# Mutations in a minibinder against ribosomal protein bL17

The target is bL17, a protein of the large subunit of the bacterial ribosome.

Target sequence: MRHRKSGRKLGRTSSHRKALFSNMVASLVTYGRIETTEAKAKELRSIAERTINWGVGVSELLGKEPSQLSKEEQAKLVHARRMAQRVLKNEDALRLLFSEVAPKLAGRPGGYTRVLKTRNRRGDAAPMAFIELVTARAS

The site is mostly helical and mixes basic side chains with nonpolar ones. The binder is a helical protein of 73 residues.

Starting binder: QSEEELLEKFIEVYKEAEFTFKNFGKKEVMDFLEDVLEFLSEDEAEEIAFQKIKEEFLRKLKEKEDDDDDDDQ

All structures and outcomes here are computed, and none comes from an experiment. At the start, binder helix 1 faces target H79, R82, M83 and R86, while helix 2 runs past target R50, N53 and W54 toward K18. Each design mutates the binder in the best design so far and is compared with it.

## 1. D35->W

Binder D35, in helix 2, forms a salt bridge with target R50. Tryptophan here is predicted to weaken binding greatly. The variant has no reliable docked position, probably because a bulky, neutral ring replaces the arginine's charge partner.

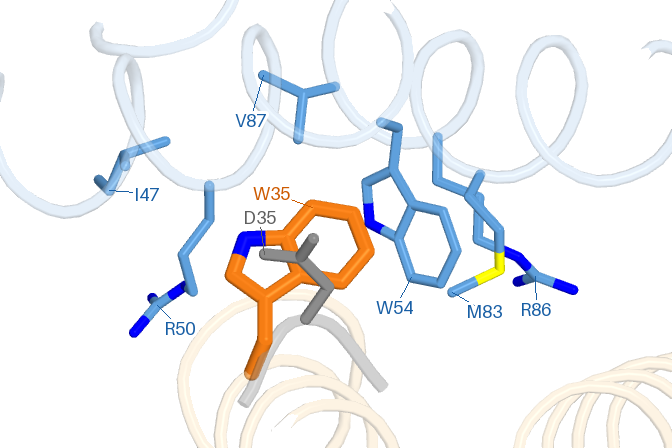
D35->W near target R50, W54 and R86, with the old side chain gray, the new one orange and target residues blue. The close-ups each come from a single predicted structure, whose polar contacts are dashed; the text goes by what most predictions agree on, which may be fewer bonds.

## 2. D31->V

One turn earlier in helix 2, D31 lies against target R50. The mutation is computed to be strongly unfavorable, and the binder cannot be placed with confidence. Valine removes a negative charge near the arginine and suits helices poorly; either could contribute.

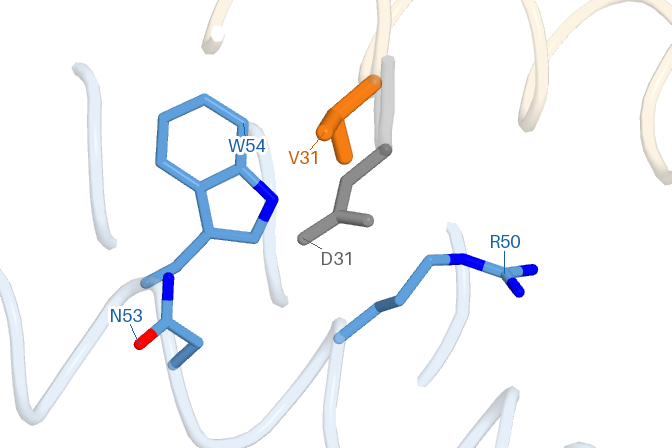
D31->V beside target R50, N53 and W54.

## 3. F32->L

F32, in helix 2, rests on target W54 and M83. With leucine, the binder is predicted to bind more tightly, and this becomes the best design so far. L32 keeps both contacts, although binder E42 loses a hydrogen bond to the backbone of target R12. The smaller hydrophobic side chain may fit this patch more comfortably.

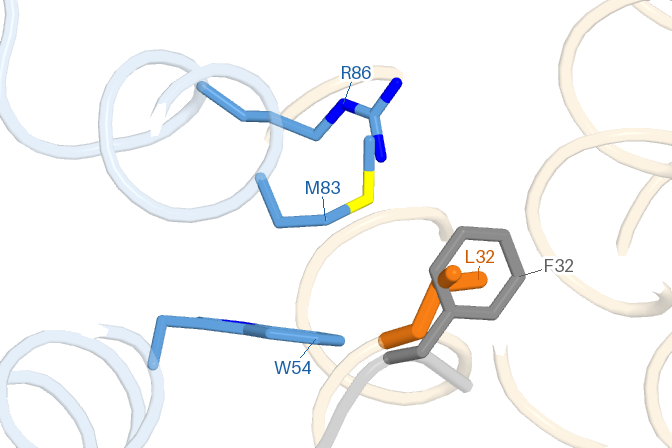
F32->L with target W54, M83 and R86.

## 4. F24->I and E42->Q

Both positions lie in loops. F24 contacts target W54, V58, K76 and H79, and E42 now forms a salt bridge with target K18. Together, the mutations are expected to hurt considerably. No dependable binding position emerges, and this design cannot separate the loss of the ring from the loss of the charge.

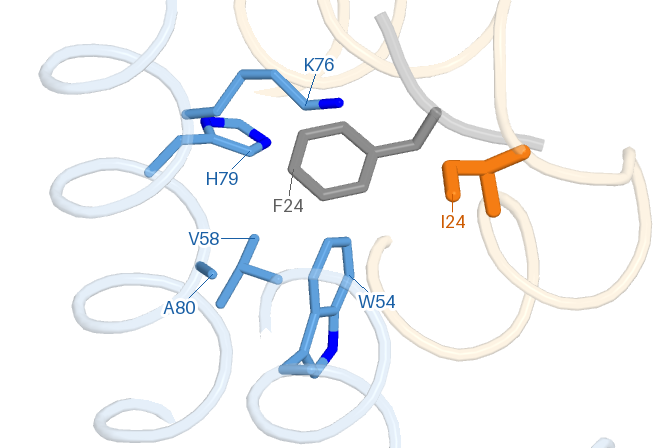
F24->I, overlaid on the earlier pose, among target W54, V58, K76 and H79.

## 5. E16->D and K54->R

E16, in helix 1, touches target H79 and M83 and forms salt bridges with R82 and R86. Binder K54, in helix 3, has no persistent contact with the target. The pair is predicted to strengthen binding, and both mutations are carried forward alongside L32. D16 keeps all of the glutamate's partners, and binder R54 remains out of steady contact. A shorter acid might pair with the arginines at less cost in flexibility, but the contacts do not show which mutation is responsible.

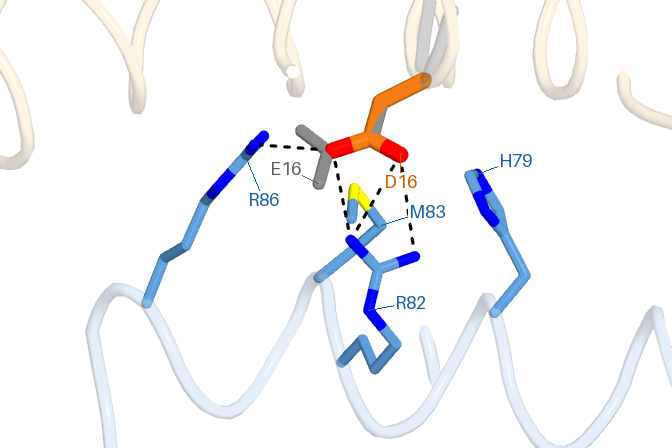
E16->D with target H79, R82, M83 and R86.

## 6. N23->H and D35->I

N23, at the end of helix 1, makes a backbone hydrogen bond with target K76. D35 pairs with target R50 and now also touches V87. This design is predicted to bind far more weakly. The binder shifts, and neither new residue stays in contact. Binder E12, F19 and K27 also lose their links to target R82, K76 and N53, respectively. Removing two polar anchors together may let the helices slip.

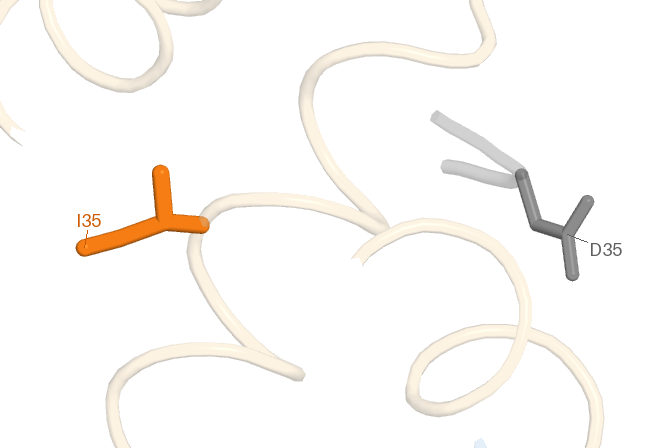
D35->I, with the earlier binder overlaid on the new pose and no target residue near enough to draw.

## 7. D16->E and F39->W

D16 bridges target R82 and R86, while F39, in helix 2, nestles against target K18, F21, I47 and V87. The computed effect is highly unfavorable. E16 keeps its other partners but loses R82. W39 retains the phenylalanine's contacts and adds a backbone hydrogen bond with K18, and binder E38 gains hydrogen bonds with target T13. The lost salt bridge or the larger ring may outweigh these additions.

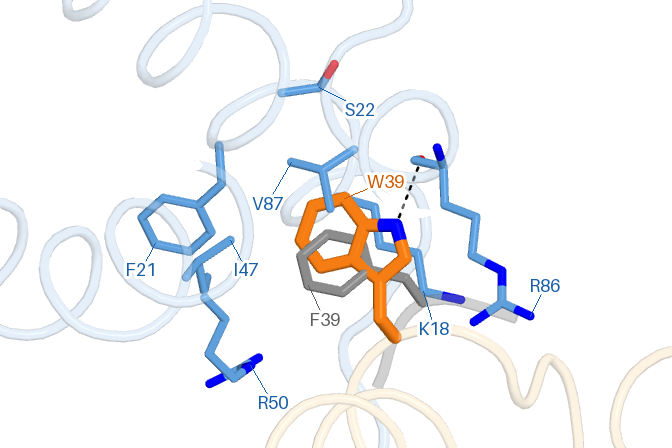
F39->W among target K18, F21, I47 and V87.

## 8. K22->E

K22, in helix 1, makes no lasting contact with the target. Reversing its charge is expected to hurt badly, leaving the binder's placement uncertain. Interface contacts do not explain this; one possibility is that another acid destabilizes an already acidic binder.

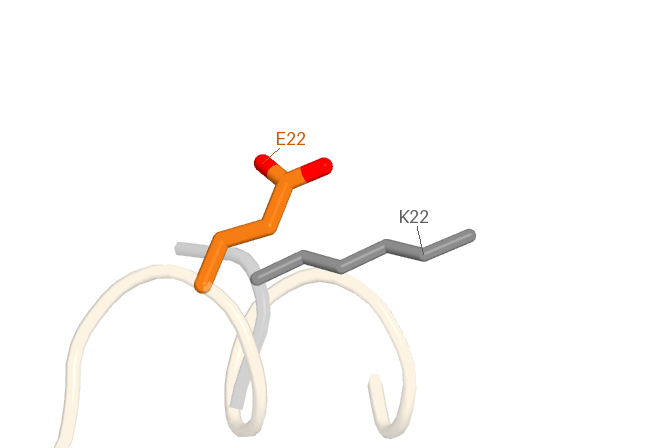
K22->E, overlaid on the earlier pose, with no target residue near enough to draw.

## 9. F24->E and F39->Y

F24 sits among target W54, V58, K76 and H79, and F39 among target K18, F21, I47 and V87. A large loss of binding is predicted, with no credible docked arrangement. Both mutations bring polar groups into largely nonpolar contacts, which could be costly at either position.

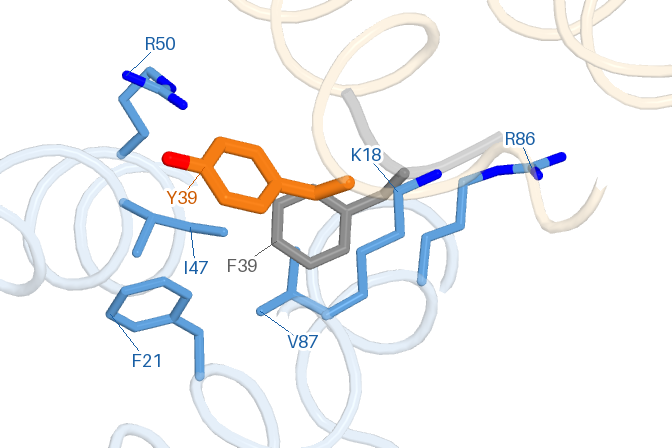
F39->Y near target K18, F21, I47 and V87.

## 10. F39->Y and S41->Y

F39 occupies the patch around target F21 and I47, and S41, in the following loop, makes a backbone hydrogen bond with target K18. The two tyrosines are computed to be very unfavorable, and the complex is poorly defined. They may crowd this end of the site. Both designs containing Y39 carry a second mutation, so its own effect is unresolved.

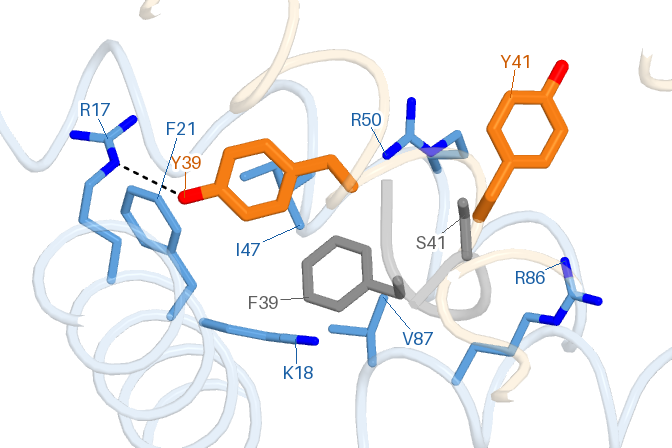
F39->Y and S41->Y near target R17, K18, F21 and I47.

## 11. D35->N

D35 contacts target R50 and V87, and asparagine keeps its shape without its charge. The mutation is predicted to weaken binding. N35 only grazes those two residues, while binder N23 settles against target K76 and binder D31 gains a hydrogen bond to target N53. These gains apparently do not make up for the salt bridge.

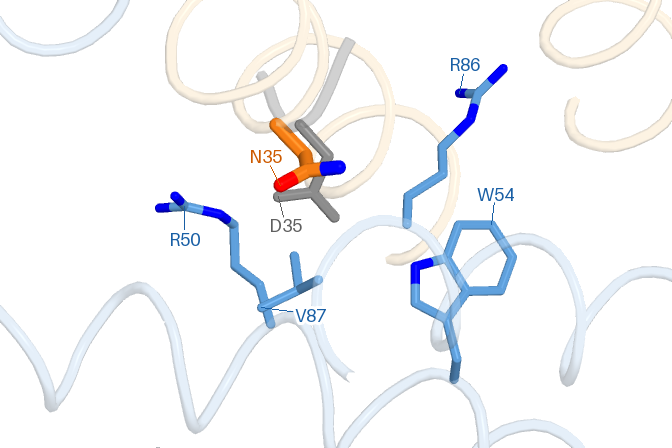
D35->N with target R50, W54 and V87.

## 12. E28->A and D35->E

E28, in helix 2, hydrogen-bonds to target N53 and leans on W54, while D35 pairs with target R50. The combination is expected to hurt substantially. A28 falls out of contact, E35 pairs with target R86 instead of R50, and binder K27 loses target N53. A looser hold on the target helix bearing R50 and N53 is a plausible cause.

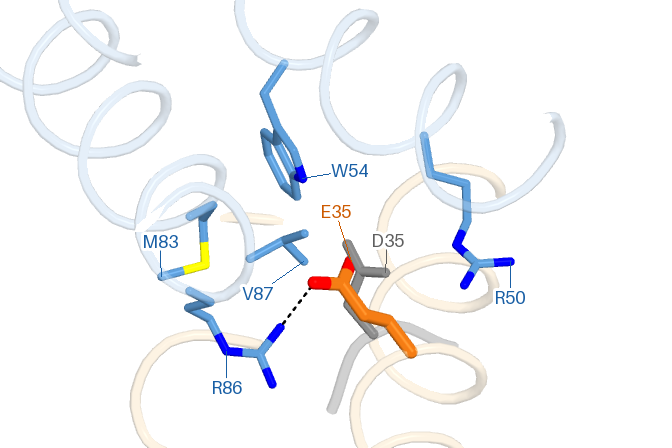
D35->E with target R50, R86 and V87.

## 13. F24->I

This time the loop residue contacting target W54, V58, K76 and H79 changes alone. The variant is predicted to bind much more weakly and cannot be docked reliably. Isoleucine is thus sufficient for a large predicted loss without the E42 mutation of design 4. Its branched side chain probably cannot reproduce the broad, flat contact of the ring.

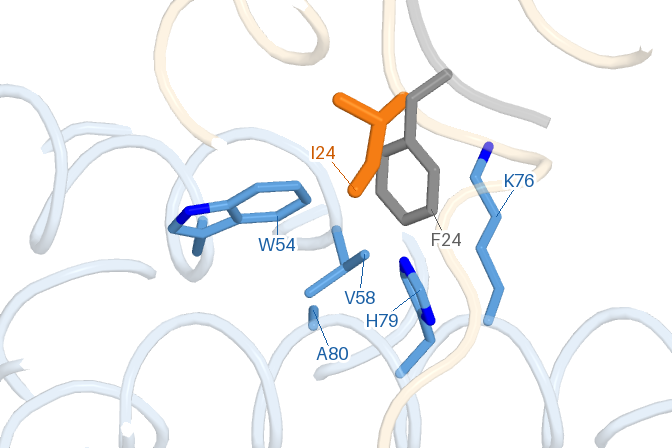
F24->I, overlaid on the earlier pose, near target W54, V58, H79 and A80.

## 14. D35->E

Here the acid that meets target R50 and V87 grows by one carbon, with no other change. Predicted binding weakens sharply. E35 touches V87 but forms no salt bridge with R50, and binder K27 and E34 lose target N53 and R50, respectively. Taken with the other replacements at this position, this suggests that both the charge and the short reach of aspartate matter.

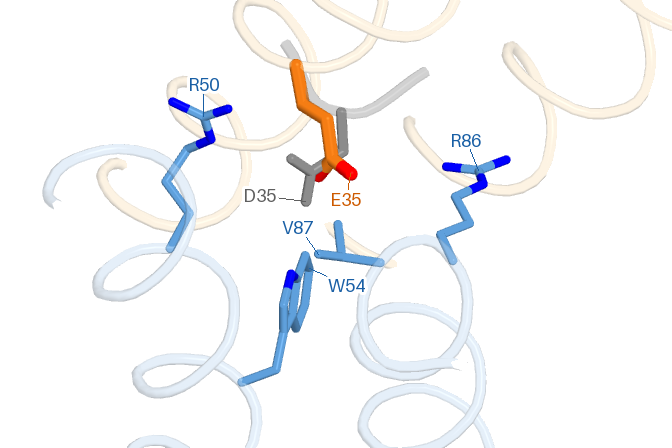
D35->E beside target R50, W54, R86 and V87.

## 15. L32->R and V36->T

In helix 2, L32 lies on target W54 and M83, and V36 just brushes target R86. These mutations are computed to be markedly unfavorable, with no trustworthy binding position. Arginine brings positive charge to a nonpolar patch flanked by target arginines, and threonine may weaken the helix, but their effects are not separated.

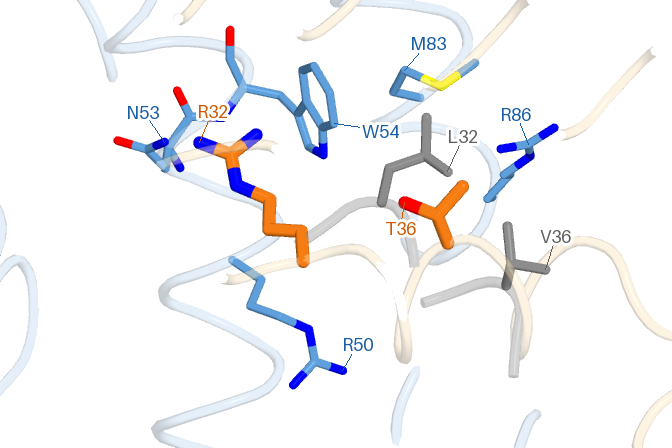
L32->R and V36->T, overlaid on the earlier pose, near target W54, M83 and R86.

## 16. D31->E

D31 rests against target R50, and glutamate preserves its charge. The longer acid is expected to hurt binding. E31 keeps R50 and adds a hydrogen bond to target N53, and binder K27 gains one to the backbone of target P109, but binder F39 loses target F21. The new bonds may come at the expense of nonpolar packing farther along the helix.

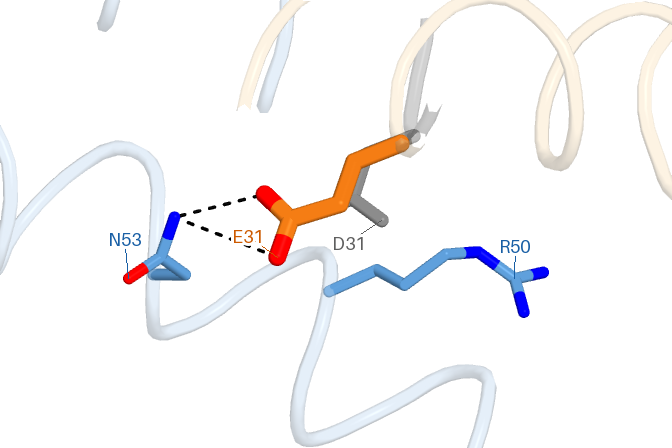
D31->E with target R50 and N53.

## 17. F24->M

Methionine, flexible and hydrophobic, replaces the ring lying among target W54, V58, K76 and H79. The design is predicted to bind far more weakly, and its position on the target is uncertain. As with isoleucine, hydrophobicity alone seems insufficient, which points to a need for aromatic shape.

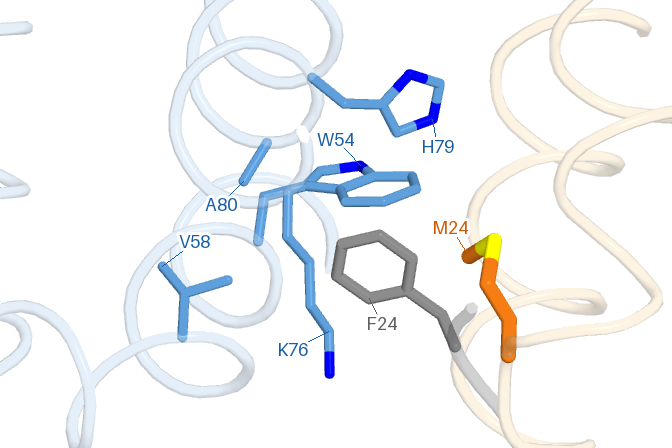
F24->M, overlaid on the earlier pose, among target W54, V58, K76 and H79.

## 18. N23->R and E28->K

N23 makes a backbone hydrogen bond with target K76, and E28 contacts target N53 and W54. The two mutations are predicted to weaken binding severely, and no convincing complex results. Added positive charge near a basic surface is a likely cause, though neither mutation is tested alone.

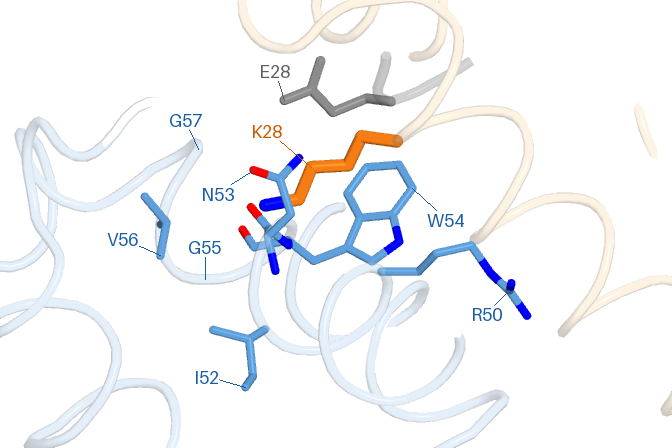
E28->K, overlaid on the earlier pose, near target R50, N53 and W54.

## What the predictions favor

The best overall is design 5, carrying F32->L, E16->D and K54->R. It is predicted to bind much more tightly than the starting binder, and its interface is modelled with confidence.

Final binder: QSEEELLEKFIEVYKDAEFTFKNFGKKEVMDLLEDVLEFLSEDEAEEIAFQKIREEFLRKLKEKEDDDDDDDQ

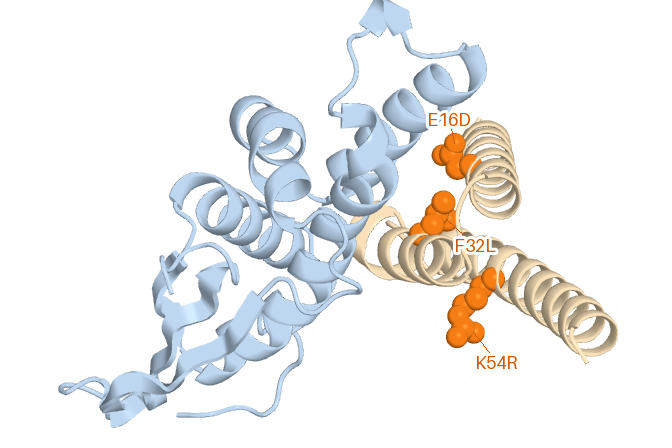
The final complex, with the target pale blue, the binder pale orange and the mutated side chains as orange spheres.

The predictions favor nonpolar anchors surrounded by acids. Binder position 24 prefers phenylalanine against target W54, V58, K76 and H79, and position 32 prefers leucine to phenylalanine on target W54 and M83. F39 covers target K18, F21, I47 and V87, although its replacements appear only alongside other mutations. Binder F19 and T20 also contact target H79 but are never varied.

Around target R50, aspartate is favored at binder positions 31 and 35, where even glutamate is computed to be unfavorable. Binder D16 pairs with target R82 and R86, E12 with R82, and E42 with K18, while E28 hydrogen-bonds to target N53. Their individual contributions are less certain.

The predictions argue against neutralizing or lengthening the aspartates near target R50, removing the ring at binder position 24, or reversing the charge of binder K22. More tentatively, they disfavor new positive charges at the interface and larger rings at binder position 39. Extra hydrogen bonds do not by themselves improve predicted binding when existing contacts are lost.